The target is an anti-sigma factor antagonist: MPEEVQKVLTFEIERDGNTAVVKCQGRLVAGTTEEFQRKVKLLLPETKVVVVDLAELAYVDSTGLGTLVRLYASARQQGCEFKLLHLGKQLRNVLKMTNLLSVFGETEDHGINIA

Starting nanobody (both chains are numbered sequentially): EVQLVESGGGLVQPGGSLRLSCVGSGRISDFDFLGWYRQAPGQEPEFLARIWSDGSTYYADSVKGRFTISRDLAKSTVYLQMDYLKPEDTAVYYCNAADGWGGGEAWGQGTQVTVSS

Structure prediction before any mutation:
């Protein structure tokens, strides 16, 4: 078991004009969310579209999900579109069960859709 | 609990190829995705490739075009074909199976790949 995958979140921000893509690796969980939220929140006033790419993310917990919801709300306040990419089947099911799909719209496995 | 065991690592010359295998003790099809990571000494773990339950795949930019993930669900096995190997590919390679949320996850203990003259 790689030690740091279990305890660490890394992310890279790639900017292309009005779009920023945040590529995440590791675990978005209690203990890793504060730096992520702080850095992504700084993007929102300068960016029309922020995409959080979850394809390399190993795990997300309820604190991580709450952080994504809070970032979505912040983005809406600033006129920034906030999208998730590569949403796995389990996380999609959790969003359904908690009525959060309407917040992010309907999403397909591995892609972003707006309801 | 599903246990995963990697094999197929070894020493290979630059430009060579290796195929890693990862065998699960139970049904790996019950997980949302299967994947491969690597870690060199003193470095952070690096994501390499993922195959989702629907068969779609995703690759890190550093290995795209050189590495191919595949699976054989009847044999409870996931593979990583590695072509055009470079010295910077030297690392311990790990497979995993996971749901990404609230579910189980399983990791292998790793297999060493060394690319050297």
């Amino acid at each position: 078991m790689p030690e740091e995958v279990q305890k660490v979140l890394t992310f890279e921000i790639e900017r292309d004009g009005n779009t920023a893509v945040v590529k995440c690796q590791g675990r978005l969980v209690a203990g890793t969310t504060e730096e992520f939220q702080r850095k992504v929140k700084l993007l929102l006033p300068e960016t029309k579209v922020v995409v959080v790419d979850l394809a390399e993310l190993a795990y997300v917990d309820s604190t991580g999900l709450g952080t994504l919801v809070r970032l979505y709300a912040s983005a809406r306040q600033q006129g920034c579109e906030f999208k998730l990419l590569h949403l796995g089947k389990q996380l999609r099911n959790v969003l359904k069960m908690t009525n959060l799909l309407s917040v992010f719209g309907e999403t397909e496995d591995h892609g972003i859709n707006i309801a | 609990e599903v246990q995963l065991v990697e094999s197929g690592g070894g020493l290979v010359q630059p430009g060579g190829s290796l195929r890693l295998s990862c065998v699960g003790s139970g049904r790996i099809s019950d997980f949302d995705f299967l994947g491969w990571y690597r870690q060199a000494p003193g470095q952070e773990p690096e994501f390499l490739a993922r195959i989702w339950s629907d068969g779609s795949t995703y690759y890190a930019d550093s290995v795209k075009g050189r590495f191919t993930i595949s699976r054989d669900l009847a044999k409870s096995t996931v593979y990583l074909q590695m072509d055009y190997l470079k010295p910077e590919d030297t690392a311990v390679y790990y497979c995993n199976a996971a749901d990404g949320w609230g579910g189980g996850e399983a990791w292998g203990q790793g297999t060493q790949v060394t690319v050297s003259s």

All structures and binding outcomes here are computed predictions, not measurements.

Problem: Does changing the binder's Asp32 to Glu, Arg50 to Lys, Ser56 to Arg and Asp99 to Glu reduce affinity?

Solution: Yes, predicted affinity falls. In the parent, Asp32 hydrogen-bonds to the target backbone at Lys89 and Gln90, and Arg50 at Ala55 and Leu57. Keeping their charges may not preserve that geometry, though the mutant's pose is uncertain.

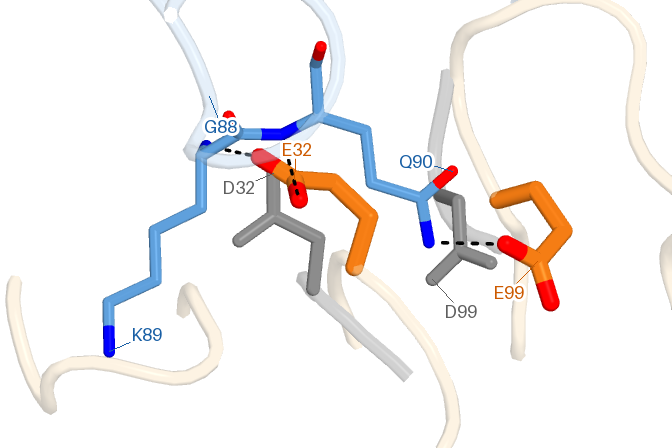
Asp32 to Glu and Asp99 to Glu (old gray, new orange) near target Lys89 and Gln90 (blue). These views use one predicted model apiece and draw its polar contacts as dashes; the text counts only contacts that most of the models share.

Problem: Are Arg50 to Tyr, Asp54 to Val, Gly102 to Ser and Glu105 to Asp likely to reinforce the interaction?

Solution: No, they likely undermine it severely. No reliable pose emerges, but losing binder Arg50's hydrogen bonds is a plausible cause.

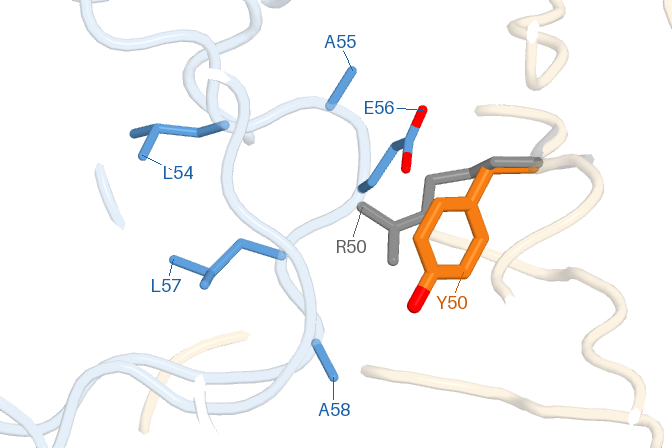
Arg50 to Tyr, overlaid on the parent's pose, near target Ala55 and Leu57.

Problem: Do Gly102 to Pro and Glu105 to Asp favour binding or disfavour it?

Solution: They favour predicted binding, and this mutant becomes the parent. Pro102 packs against target Asp61, replacing glycine's backbone hydrogen bond to target Tyr59, while position 105 loses its salt bridge to target Arg27. Proline may compensate by stiffening CDR3, though neither change is tested alone.

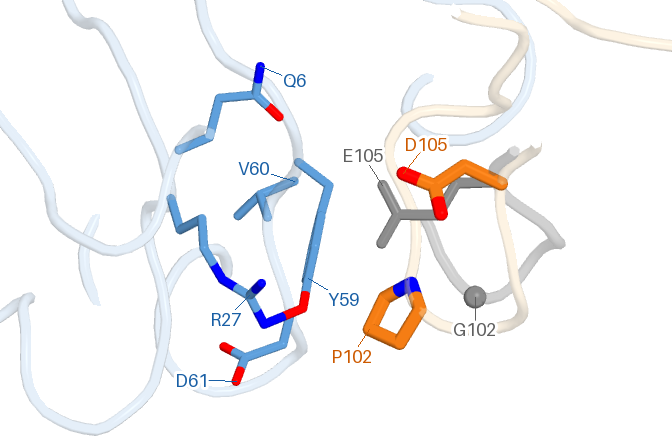
Gly102 to Pro and Glu105 to Asp near target Arg27, Tyr59 and Asp61.

Problem: Is the mutant with Asp32 to Lys, Trp52 to Asn, Asp54 to Gly and Pro102 to Ser a predicted improvement?

Solution: No, it is a large step backward. Its pose is unresolved, but lysine may repel target Lys89, and asparagine offers less surface to target Ala55 and His86.

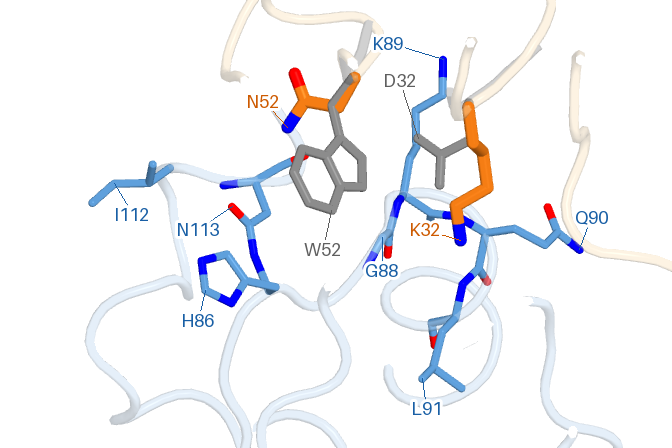
Asp32 to Lys and Trp52 to Asn, overlaid near target His86 and Lys89.

Problem: Should Trp52 to Val with Tyr58 to Phe count as a gain-of-binding mutant?

Solution: No, predicted binding drops sharply. Both original CDR2 rings lie against target Ala55 and His86. Losing one ring or the other's hydroxyl could be responsible.

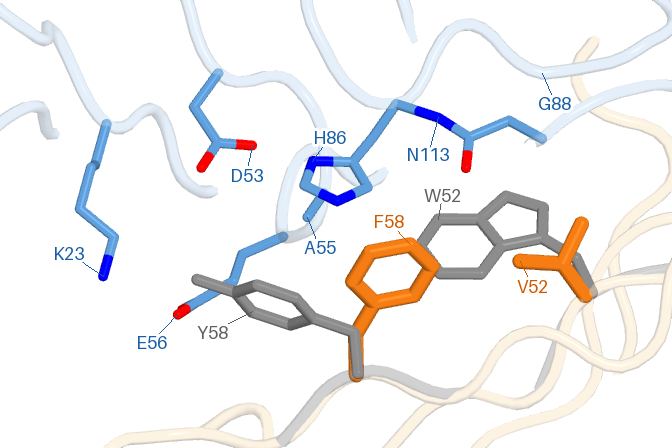
Trp52 to Val and Tyr58 to Phe, overlaid near target Ala55, Glu56 and His86.

Problem: Does the mutant with Asp32 to Lys and Ser53 to Thr bind worse than the parent?

Solution: Yes, it is predicted to be far worse. Binder Ser53 only grazes target Lys89, whereas binder Asp32 bonds to that lysine's backbone, making the charge reversal the likelier cause.

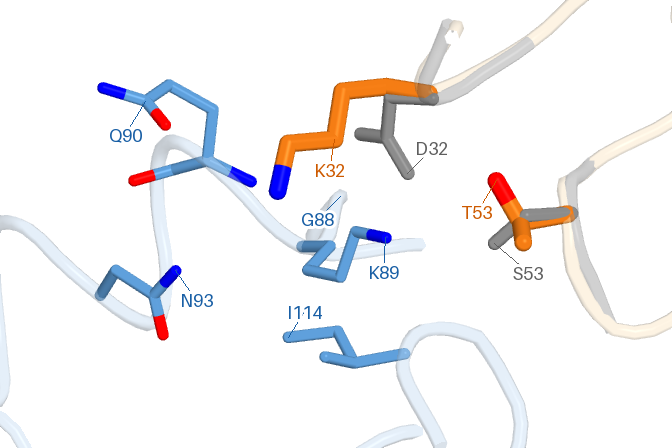
Asp32 to Lys and Ser53 to Thr, overlaid near target Lys89.

Problem: Do Tyr58 to Thr and Gly100 to Met reduce affinity?

Solution: Yes, modelled affinity declines. Threonine probably cannot span target Ala55, Glu56 and His86 as tyrosine does, and methionine may crowd the spot where binder Gly100 pairs with target Val60's backbone.

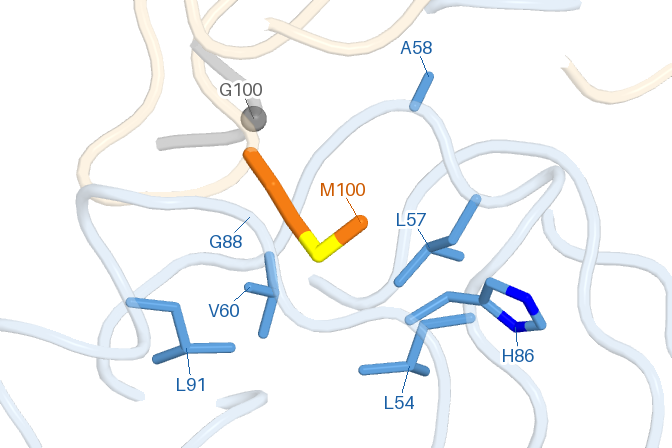
Gly100 to Met near target Val60 and Leu91.

Problem: Is the interaction likely to be reinforced by Asp32 to Glu, Ser53 to Asn, Asp54 to Ile and Tyr58 to Ile?

Solution: No, it is likely much weakened. The mutant cannot be placed reliably, but it may disturb both CDR1's bond to target Lys89 and CDR2's aromatic packing.

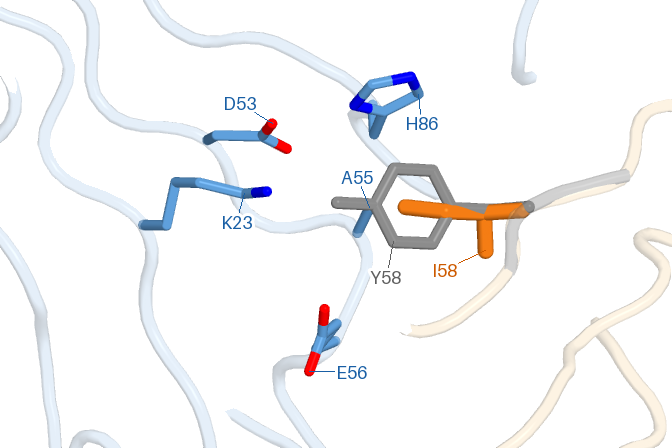
Tyr58 to Ile, overlaid near target Ala55, Glu56 and His86.

Problem: Is binding favoured or disfavoured by Asp32 to Thr, Tyr58 to Leu, Asp99 to Lys and Pro102 to Val?

Solution: It is strongly disfavoured in the prediction. Removing two acids near target Lys89 and Gln90 while adding a lysine may spoil the charge match, and CDR2 also loses a ring.

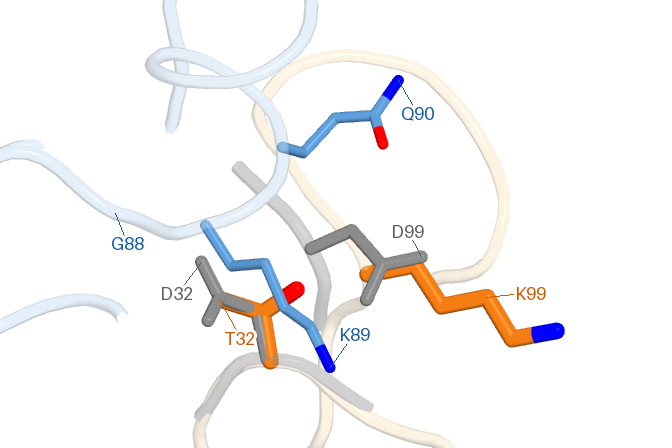
Asp32 to Thr and Asp99 to Lys, overlaid near target Lys89 and Gln90.

Problem: Are Asp32 to Glu and Leu34 to Met predicted to improve on the parent?

Solution: No, they are a major setback. Glutamate may be too long to keep aspartate's fit against target Gly88 and Lys89. Binder Leu34 has no stable target contact, but replacing it could shift CDR1.

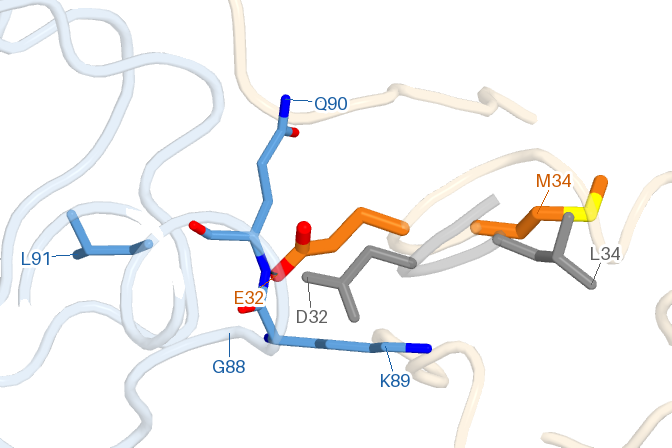
Asp32 to Glu and Leu34 to Met near target Gly88 and Lys89.

Problem: Do Trp52 to Phe, Tyr58 to Arg, Asp99 to His and Asp105 to Glu make a gain-of-binding mutant?

Solution: Yes, it gains predicted binding and becomes the parent. Arg58 gives up tyrosine's contact with target His86 but forms salt bridges to target Asp53 and Glu56, a plausible source of the gain. Phe52 still meets target Ala55 and His86, His99 still meets target Gln90, and Glu105 makes no lasting contact.

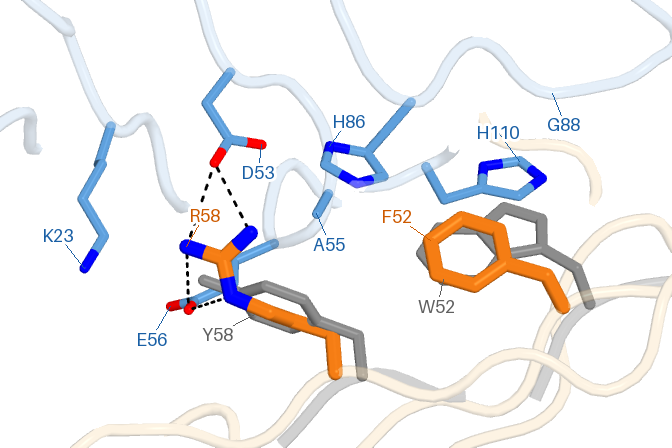
Tyr58 to Arg and Trp52 to Phe near target Asp53, Glu56 and His86.

Problem: Is binding worse with Phe33 to Asn, Phe52 to Asn, Ser56 to His and Pro102 to Lys?

Solution: Yes, computed binding is much worse. The parent's Phe33 rests on target Gly88, its Phe52 on target Ala55 and His86, and its Pro102 on target Tyr59 and Asp61. Polar replacements probably pack less well.

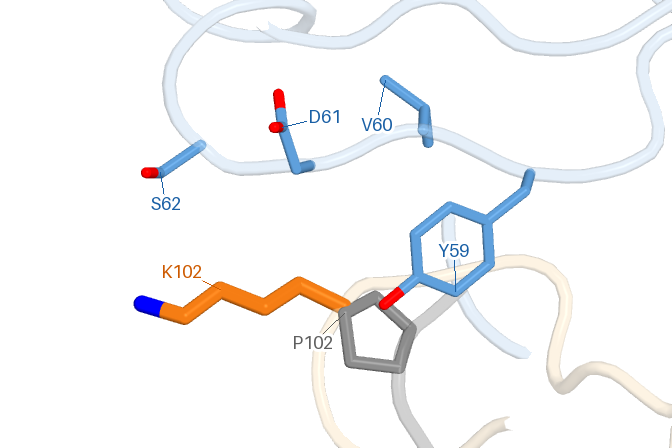
Pro102 to Lys near target Tyr59 and Asp61.

Problem: Do Arg50 to Thr, Ser56 to Gly, Tyr59 to Gln and Gly100 to Ile lower the binder's affinity?

Solution: Yes, expected affinity falls steeply. Threonine is probably too short for arginine's bonds to the target backbone, and branched isoleucine may obstruct the approach to target Val60.

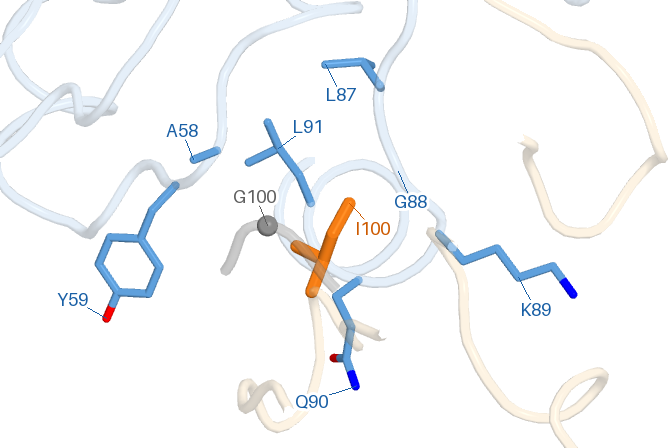
Gly100 to Ile, overlaid near target Tyr59, Gly88 and Leu91.

Problem: Are Arg58 to Glu and Trp101 to Leu likely to strengthen the interaction?

Solution: No, they likely weaken it greatly. Glutamate may repel target Asp53 and Glu56, while leucine probably underfills tryptophan's broad site, which includes target Val60, Leu65, Leu91 and Val94.

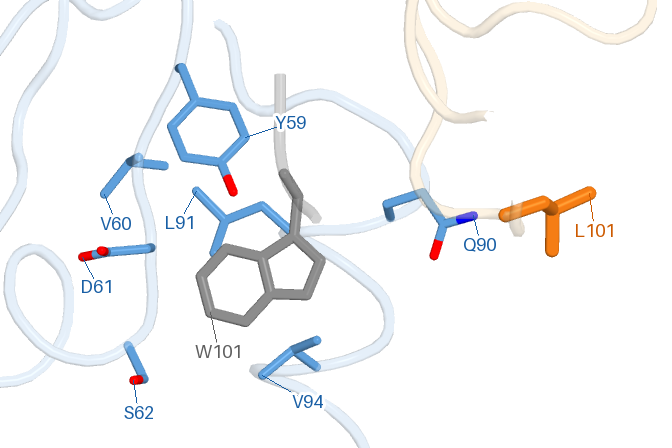
Trp101 to Leu, overlaid near target Val60, Leu91 and Val94.

Problem: Do Phe52 to Trp, Ser56 to Phe, Arg58 to Tyr and Gly104 to Pro favour binding or disfavour it?

Solution: They favour modelled binding, giving a new parent. Trp52 adds contact with target His110 and a hydrogen bond to target Leu87's backbone, which phenylalanine's ring cannot donate. Phe56 covers target His86 and His110, where serine only brushed the latter. Tyr58 trades the salt bridges for target His86, and Pro104 has no consistent contact. Broader aromatic packing may explain the shared gain.

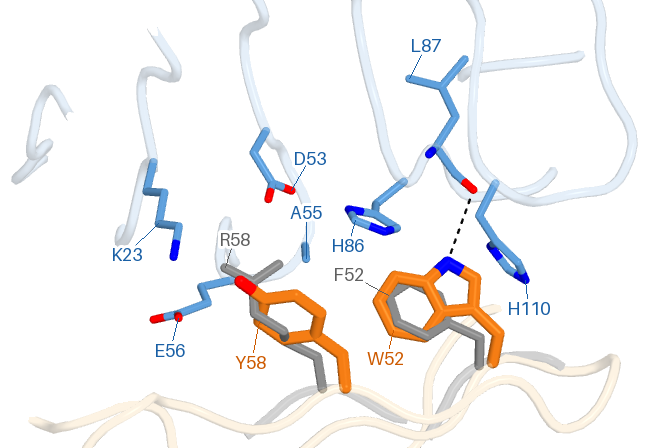
Arg58 to Tyr and Phe52 to Trp near target His86, Leu87 and His110.

Problem: Are Ser53 to Asn, Tyr58 to Trp, Gly100 to Glu and Trp101 to Tyr a predicted improvement?

Solution: No, they are a long step backward. Position 53 loses a hydrogen bond to target Lys89, position 101 loses target Leu91, and binder Trp52 and Phe56 lose target His110. Trp58 and Glu100 add hydrogen bonds, so contacts alone do not settle the cause, but burying glutamate beside target Leu91 may be costly.

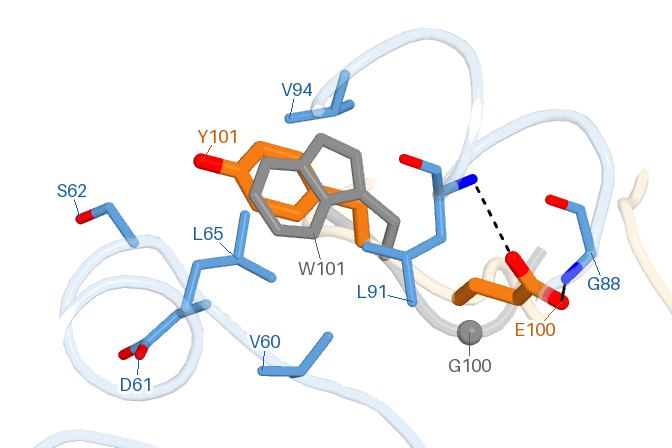
Trp101 to Tyr and Gly100 to Glu near target Val60, Gly88 and Leu91.

Problem: Should Phe33 to His, Phe56 to Tyr, His99 to Thr and Pro102 to Lys count as a gain in binding?

Solution: No, the predicted loss is large. All four parent residues touch the target, and without a dependable pose the cause is unclear. Lysine may again fit poorly against target Tyr59 and Asp61.

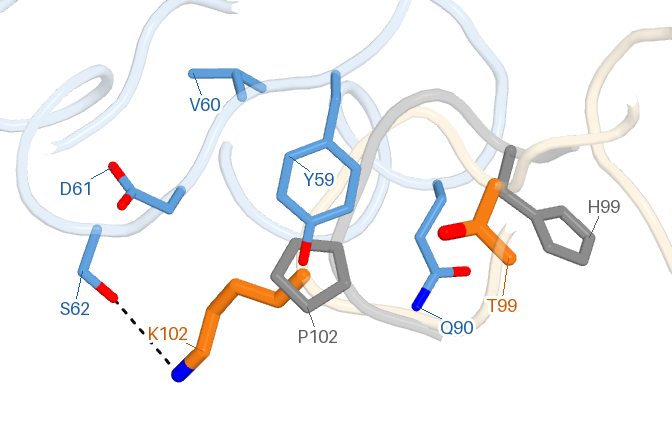
Pro102 to Lys and His99 to Thr near target Tyr59, Asp61 and Gln90.

The best design carries Ser56 to Phe, Asp99 to His, Gly102 to Pro and Gly104 to Pro. It is predicted to bind far better than the start, with moderate confidence in its interface: EVQLVESGGGLVQPGGSLRLSCVGSGRISDFDFLGWYRQAPGQEPEFLARIWSDGFTYYADSVKGRFTISRDLAKSTVYLQMDYLKPEDTAVYYCNAAHGWPGPEAWGQGTQVTVSS

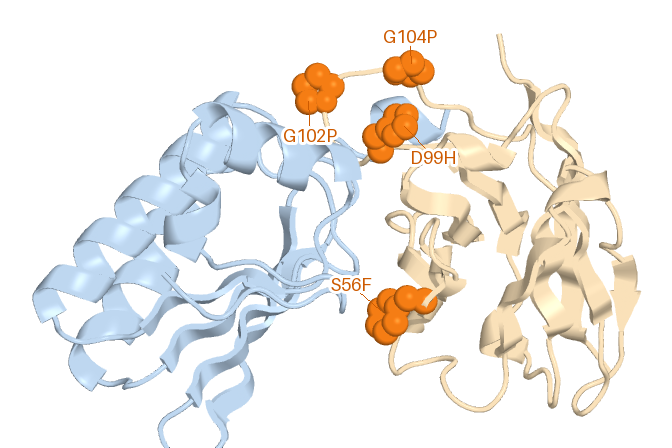
The final complex, with the target pale blue, the binder pale orange and changed side chains as orange spheres.

The predictions favour a binder whose CDR3 offers Trp101 to the target's hydrophobic patch, Gly100 to target Val60's backbone, and Pro102 to target Tyr59 and Asp61. In CDR2 they favour aromatics at 52 and 56 against target His86 and His110, with tyrosine or arginine at 58 beside target Glu56. Binder Asp32 and Arg50 supply hydrogen bonds to the target backbone.

Because changes always come in groups, the cautions are inferences: avoid replacing the binder's Asp32 or Arg50 even conservatively, adding a side chain at 100, shrinking Trp101, removing the ring at 52, or putting aliphatic or acidic residues at 58.